# A nanobody against a bacterial esterase

Our target was a bacterial esterase, with this sequence: MTAYHHLVQYYETDRMGITHHSNYIRWMEEARVHFLAEIGWPYDKLEEAGIISPVTAVHCIYLATSTFADTISISVEVEKVKAARLTLSYQMINQKGKTVCQAQSEHSFLTLENRFVNLKKNFPDFYDKLAALSQ

We began from this nanobody: EVQLAESGGGLVEPGGSLRLSCAASGRITSDTPLGWGRQAPGKQRELVATILGNGFAGYVDSVKGRFTISRDNAKNTVYLQMNSLKPEDTAVYYCNAAEETYHGYEPTSWGQGTQVTVSS

Predicted starting complex, target first:
Amino acid sequence: MTAYHHLVQYYETDRMGITHHSNYIRWMEEARVHFLAEIGWPYDKLEEAGIISPVTAVHCIYLATSTFADTISISVEVEKVKAARLTLSYQMINQKGKTVCQAQSEHSFLTLENRFVNLKKNFPDFYDKLAALSQ
Amino acid sequence: EVQLAESGGGLVEPGGSLRLSCAASGRITSDTPLGWGRQAPGKQRELVATILGNGFAGYVDSVKGRFTISRDNAKNTVYLQMNSLKPEDTAVYYCNAAEETYHGYEPTSWGQGTQVTVSS
Repeated sequence: MTAYHHLVQYYETDRMGITHHSNYIRWMEEARVHFLAEIGWPYDKLEEAGIISPVTAVHCIYLATSTFADTISISVEVEKVKAARLTLSYQMINQKGKTVCQAQSEHSFLTLENRFVNLKKNFPDFYDKLAALSQ
Repeated sequence: EVQLAESGGGLVEPGGSLRLSCAASGRITSDTPLGWGRQAPGKQRELVATILGNGFAGYVDSVKGRFTISRDNAKNTVYLQMNSLKPEDTAVYYCNAAEETYHGYEPTSWGQGTQVTVSS
């Protein structure tokens, strides 16, 4: 899997030039979109199949600061997959190879009518892909 | 308030192992992020590792693969297993508890520290 790269923008930093912590969560979404597309299950394909995937929790550990013009490389891994839930982990590394953030997101899956989806039963190809990537 | 009591420091040879413990009490919950920092002589205190209530852990690059943080929520205790110790790991190690701040969760409470010395 390839890493997603984000160039830190001036508007993402606070008055002291430090990236506001909320932007790491936005970068997690960018990296997740990239990850899903790369594994052959982009969000638009999932939506055409009638699946939406709300984020139910986000956890971030901030290990170093970042600033305007840093390039942040973000790797996504499947930490755990269950029939109706997915946990992803993220490692965010700056252009000098220093880890700035390690993060985790938790997801459920719903139909467009907001009913819970059993991925293993109803979307076995997607489930099997995630399970094969699980560490 | 939060009270943090470290133990387990000592003198060890390069390549050796130590296990640090920190008992947390006071205004703390199972969801409070706990962690470790260290301060070597003449240097600023640096973060080492953090663990969240759900067990998700993060490490600075210099210790990743060698150190393991864990927690026992029933005892409000955080541990740092330190393997493959190097002389550059010599420092006073401080336990911390984090609170939400403008920059995210940051350590706001620190223990008294326990000395770790790695030398022949």

The site spanned target strands carrying His59 to Tyr62 and Gln102 to Gln104, loop residues including Asp14, Ile18, His20, Leu63 and Thr99, and the helical His21. Initially, the nanobody's CDR2 lay against the strands, its framework Asp61 hydrogen-bonded to Thr99, and CDR3 reached His21. Numbering runs sequentially along each chain, without an antibody scheme.

Keep in mind that every structure and binding effect here, however believable, was computed and not measured.

## Y59S

Y59S, in CDR2, left predicted binding essentially unchanged, and we kept the starting design. Tyr59 had hydrogen-bonded to the target's Gln102 through its backbone, and serine did likewise, so the ring seemed dispensable.

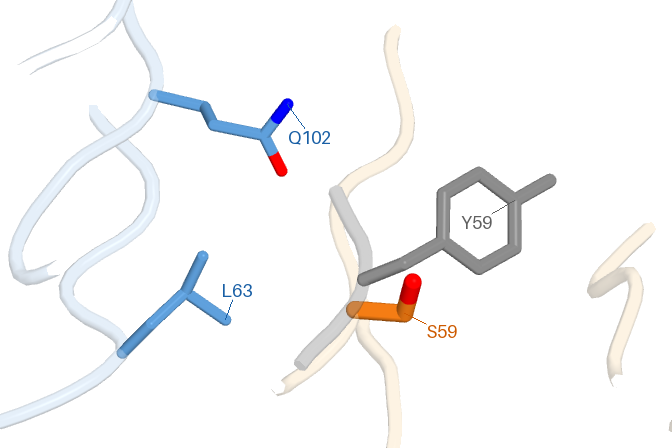
Y59S near Leu63 and Gln102, with the old side chain gray, the new one orange and target residues blue. The close-ups each come from a single predicted structure, whose polar contacts are dashed; only those that persist from model to model count as bonds in the text.

## L52P

L52P brought a large predicted loss. Leu52, in CDR2, had rested against the target's His59 and Ile61, whereas the variant could not be placed reliably. Proline restricts the backbone and lacks an amide hydrogen, so it may have distorted CDR2.

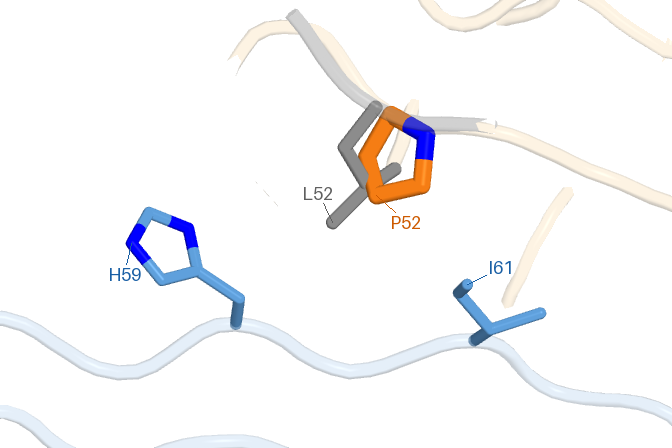
L52P laid onto the earlier pose, with the target's His59 and Ile61.

## T101D

The CDR3 mutation T101D was far inferior by the score. Thr101 had only grazed the target's His21, yet aspartate left the binding pose uncertain. So faint a contact did not explain the result.

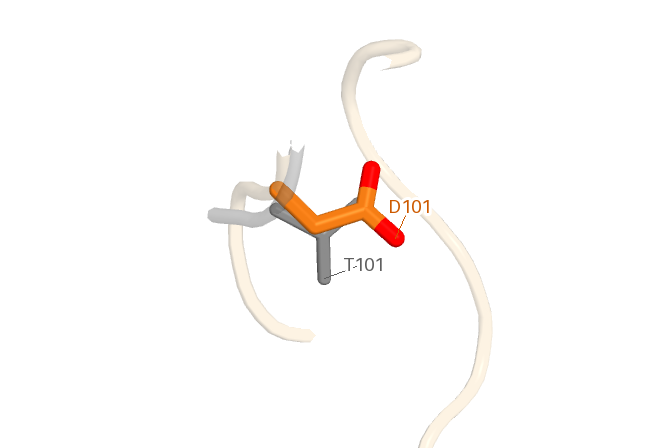
T101D, with no target residue close enough to draw.

## G104S

G104S performed about level in silico and was not retained. CDR3's Gly104 had made a backbone hydrogen bond to the target's His21. Serine only brushed that residue, but the nanobody's Tyr105 settled against Tyr62, perhaps compensating.

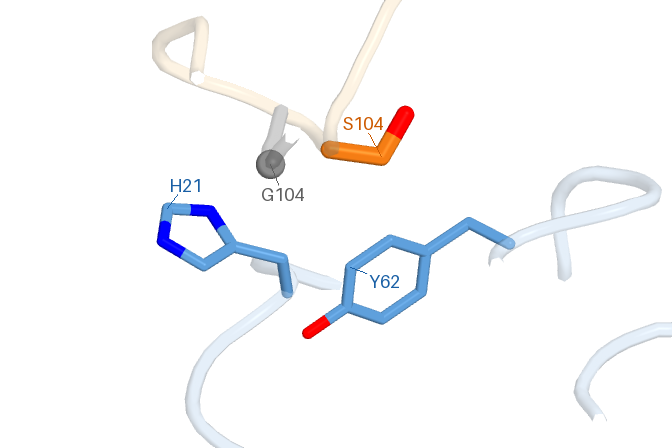
G104S with the target's His21 and Tyr62.

## L52I

Back in CDR2, L52I gave neither a clear predicted gain nor a loss, so leucine stayed. Isoleucine kept the contact with the target's His59 but gave up Ile61. Apparently a similarly sized hydrophobic side chain sufficed.

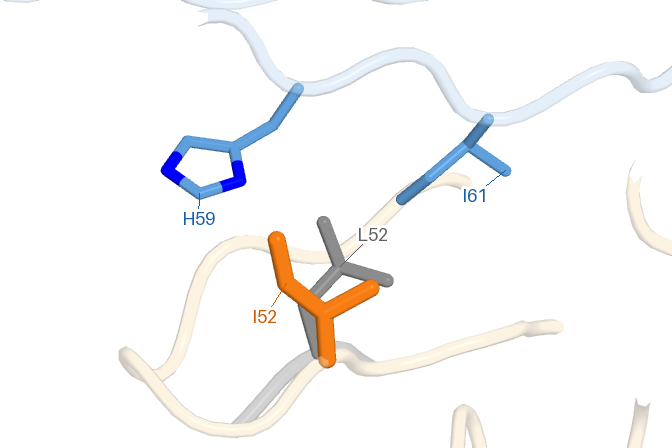
L52I with the target's His59 and Ile61.

## F56S

F56S was predicted to impair binding severely. The CDR2 ring had covered the target's Ile61, Gln102, Ala103 and Gln104; with serine, no dependable pose emerged. A small hydroxyl side chain presumably could not replace that broad surface.

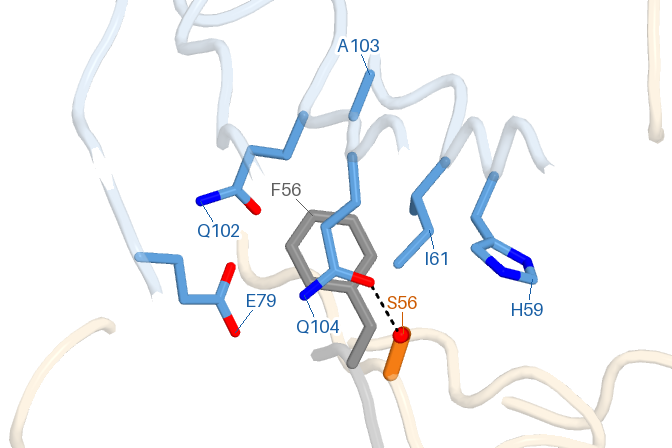
F56S with target residues including Ile61, Gln102, Ala103 and Gln104.

## G58M

With G58M, we had a much poorer predicted binder. Gly58, in CDR2, had just skimmed the target's Ile61, Leu63 and Gln102, and methionine left the placement unresolved. There was probably too little room for a long side chain.

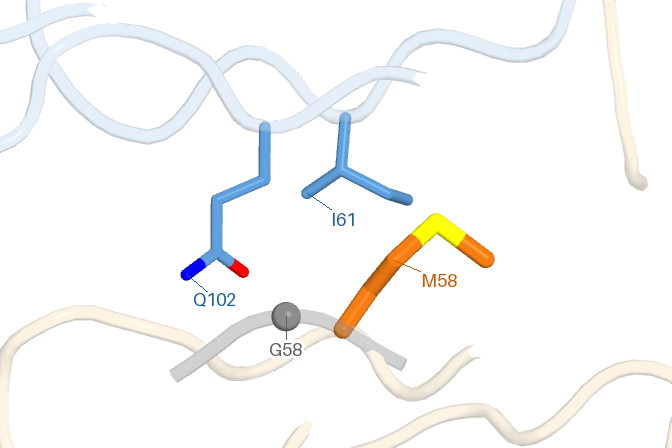
G58M with the target's Ile61 and Gln102.

## Y59W

Y59W underperformed in silico. Like tyrosine and serine, tryptophan kept the backbone bond to the target's Gln102. Farther away, CDR3's contacts shifted: Gly104 lost its bond to His21, Tyr102 bonded backbone to backbone with His21, and His103 met Ile18. These changes offered no clear explanation.

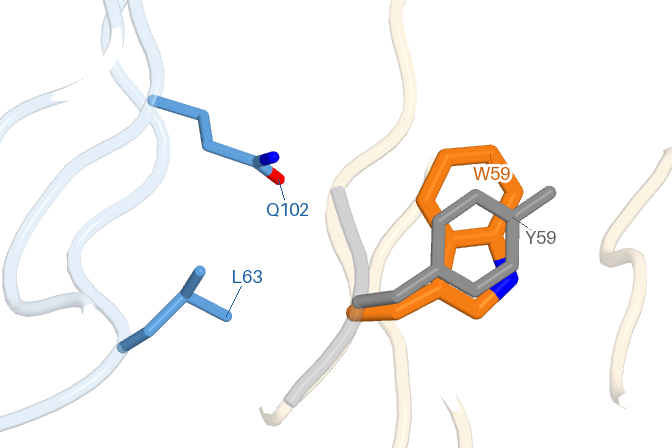
Y59W with the target's Leu63 and Gln102.

## T50D

T50D produced a steep predicted loss. CDR2's Thr50 had leaned on the target's Ile61, and the aspartate variant found no convincing pose. Burying a charge against a hydrophobic side chain was the likely cost.

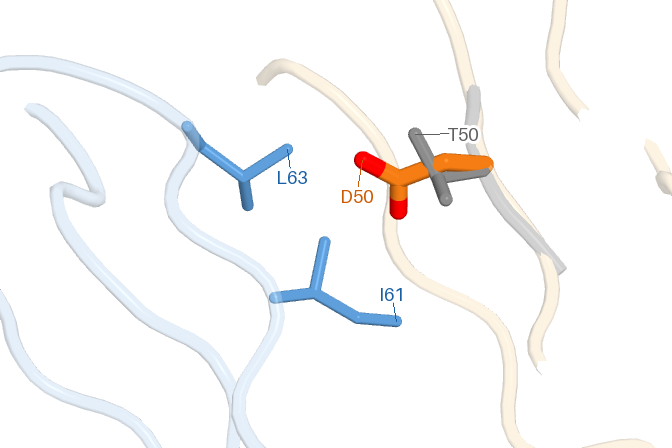
T50D laid onto the earlier pose, with the target's Ile61 and Leu63.

## Y102R

Y102R was superior by the score and became the current lead. In CDR3, Tyr102 had offered a backbone hydrogen bond to the target's His21. Arginine bonded to His21's backbone, lay against His20 and formed a salt bridge with Asp14. Nearby, the nanobody's His103 met Ile18, while Gly104 lost its His21 bond. A long, positive side chain seemed well matched to the loop's acidic residue.

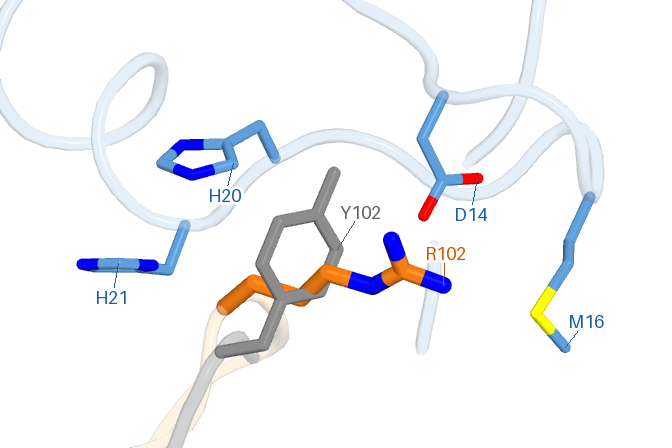
Y102R with the target's Asp14, Met16, His20 and His21.

## Y105L

Against the current lead, Y105L underperformed heavily in silico. CDR3's Tyr105 had nestled against the target's Tyr62, but leucine made only glancing contact with Cys60, Ile61 and Tyr62. Hydrophobicity alone, it appeared, could not substitute for a flat ring.

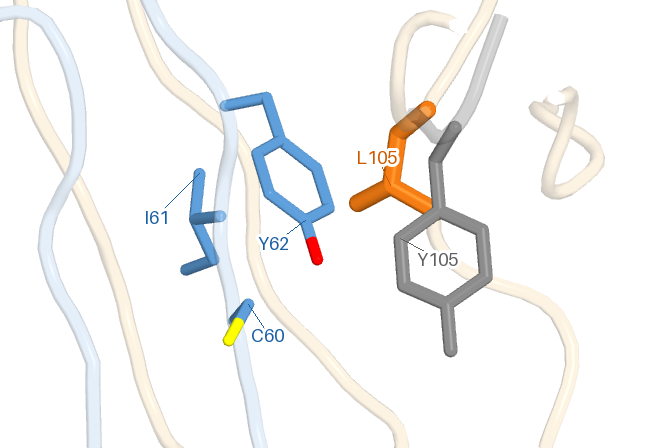
Y105L with the target's Cys60, Ile61 and Tyr62.

## R102W

R102W was a poorer predicted binder than the current lead. Tryptophan preserved the backbone bond to the target's His21 and pressed against Asp14 and Met16, but the salt bridge and His20 contact disappeared. Bulk seemingly could not replace charge.

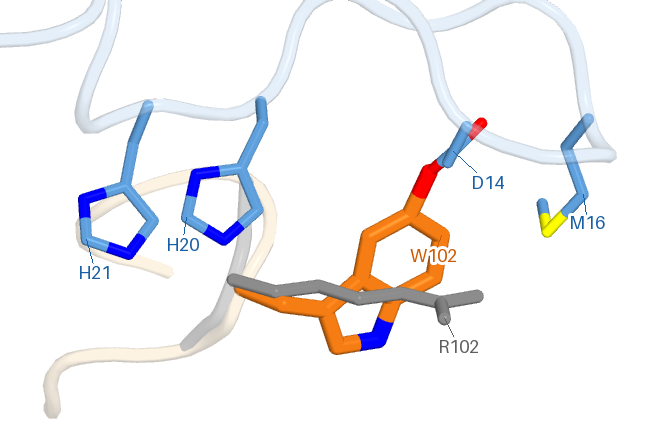
R102W with the target's Asp14, Met16, His20 and His21.

## F56Y

F56Y was predicted to improve binding, and joined Y102R in the current lead. Tyrosine kept phenylalanine's contacts with the target's Ile61, Gln102, Ala103 and Gln104, reached His59, and hydrogen-bonded to Gln102 and the Ala103 backbone. The nanobody's framework Leu47 also met Leu63, and Ala57 took over Tyr59's backbone bond to Gln102. Remember that serine had offered a hydroxyl too; the benefit probably required a ring to supply packing and position it.

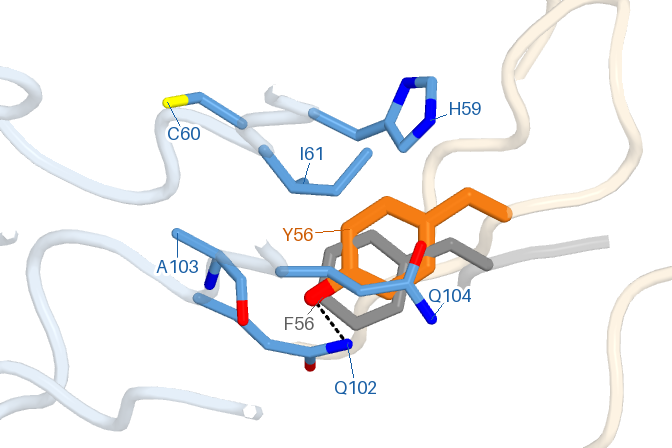
F56Y with the target's His59, Cys60, Ile61, Gln102, Ala103 and Gln104.

## R102S

R102S was inferior to the current lead by the score. Serine still touched the target's His20 and bonded to the His21 backbone, and the nanobody's Thr101 added a backbone bond to His21. However, all contact from position 102 to Asp14 vanished. As with tyrosine and tryptophan, the missing salt bridge was the likeliest disadvantage.

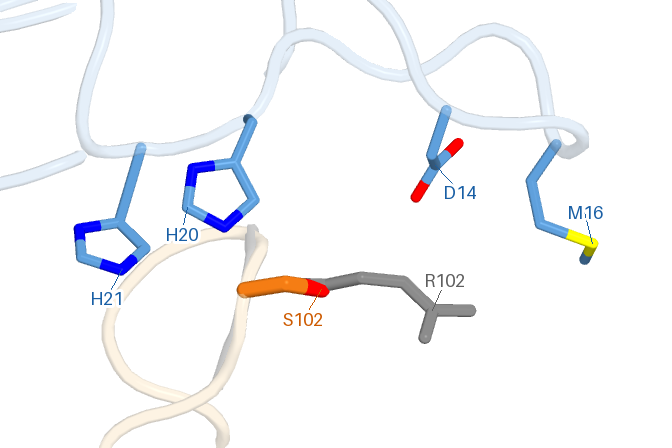
R102S with the target's Asp14, Met16, His20 and His21.

## Y105F

Y105F made little difference by the score, so tyrosine remained. Phenylalanine held the contact with the target's Tyr62 and added Ile61, while the nanobody's Glu100 hydrogen-bonded to His21. Taken with the leucine variant, this suggested that the ring mattered more than its hydroxyl.

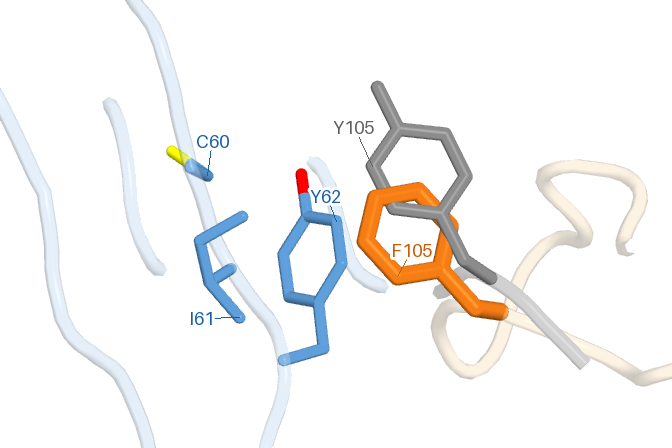
Y105F with the target's Cys60, Ile61 and Tyr62.

## G104P

For G104P, the predicted loss was large. Gly104 had lightly touched the target's His21 and Tyr62, whereas proline sat against Thr65. The nanobody's Leu47 lost Leu63, and Tyr56 lost its His59 contact and Gln102 hydrogen bond, although Asn54 and Tyr59 regained bonds to Gln104 and Gln102, respectively. Since serine had been tolerated, proline's rigidity may have reshaped CDR3 and shifted the pose.

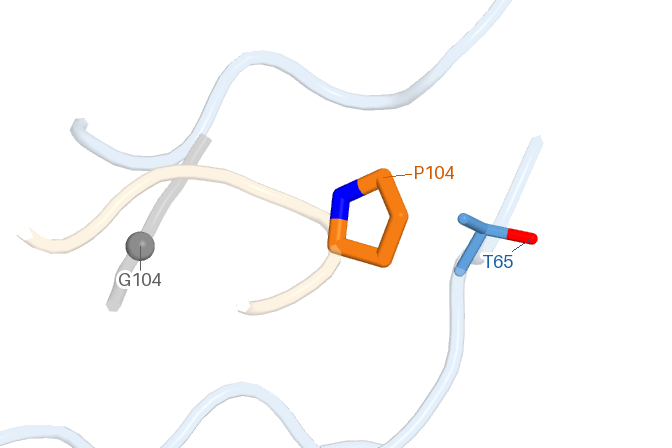
G104P with the target's Thr65, the old binder laid onto the new pose.

## The final design and what the target favors

The best design carried Y102R and F56Y: EVQLAESGGGLVEPGGSLRLSCAASGRITSDTPLGWGRQAPGKQRELVATILGNGYAGYVDSVKGRFTISRDNAKNTVYLQMNSLKPEDTAVYYCNAAEETRHGYEPTSWGQGTQVTVSS

It far outperformed the starting nanobody in silico, though its predicted interface was only moderately confident.

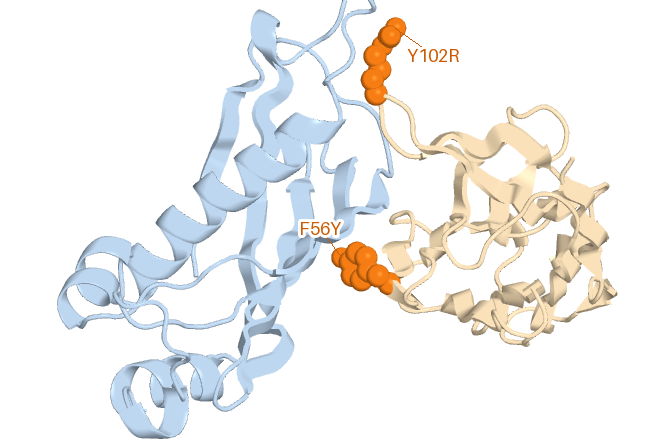
The final complex, with the target pale blue, the binder pale orange and the changed side chains as orange spheres.

So what should you take away? On the target's strands, the predictions favor an aromatic ring at nanobody position 56, preferably tyrosine, which combined broad packing with hydrogen bonds to Gln102 and Ala103. Around the target's Ile61, they favor the uncharged Thr50, leucine or isoleucine at 52, and the compact Gly58. In CDR3, they favor arginine at 102 to pair with the target's Asp14, and tyrosine or phenylalanine at 105 against Tyr62. The nanobody's Leu47, Asn54, Ala57, Asp61 and His103 also made contacts, but were never varied.

The predictions argue against proline at nanobody positions 52 and 104, aspartate at 50 and 101, methionine at 58 and tryptophan at 59, and against giving up the rings at 56 and 105 or the charge at 102.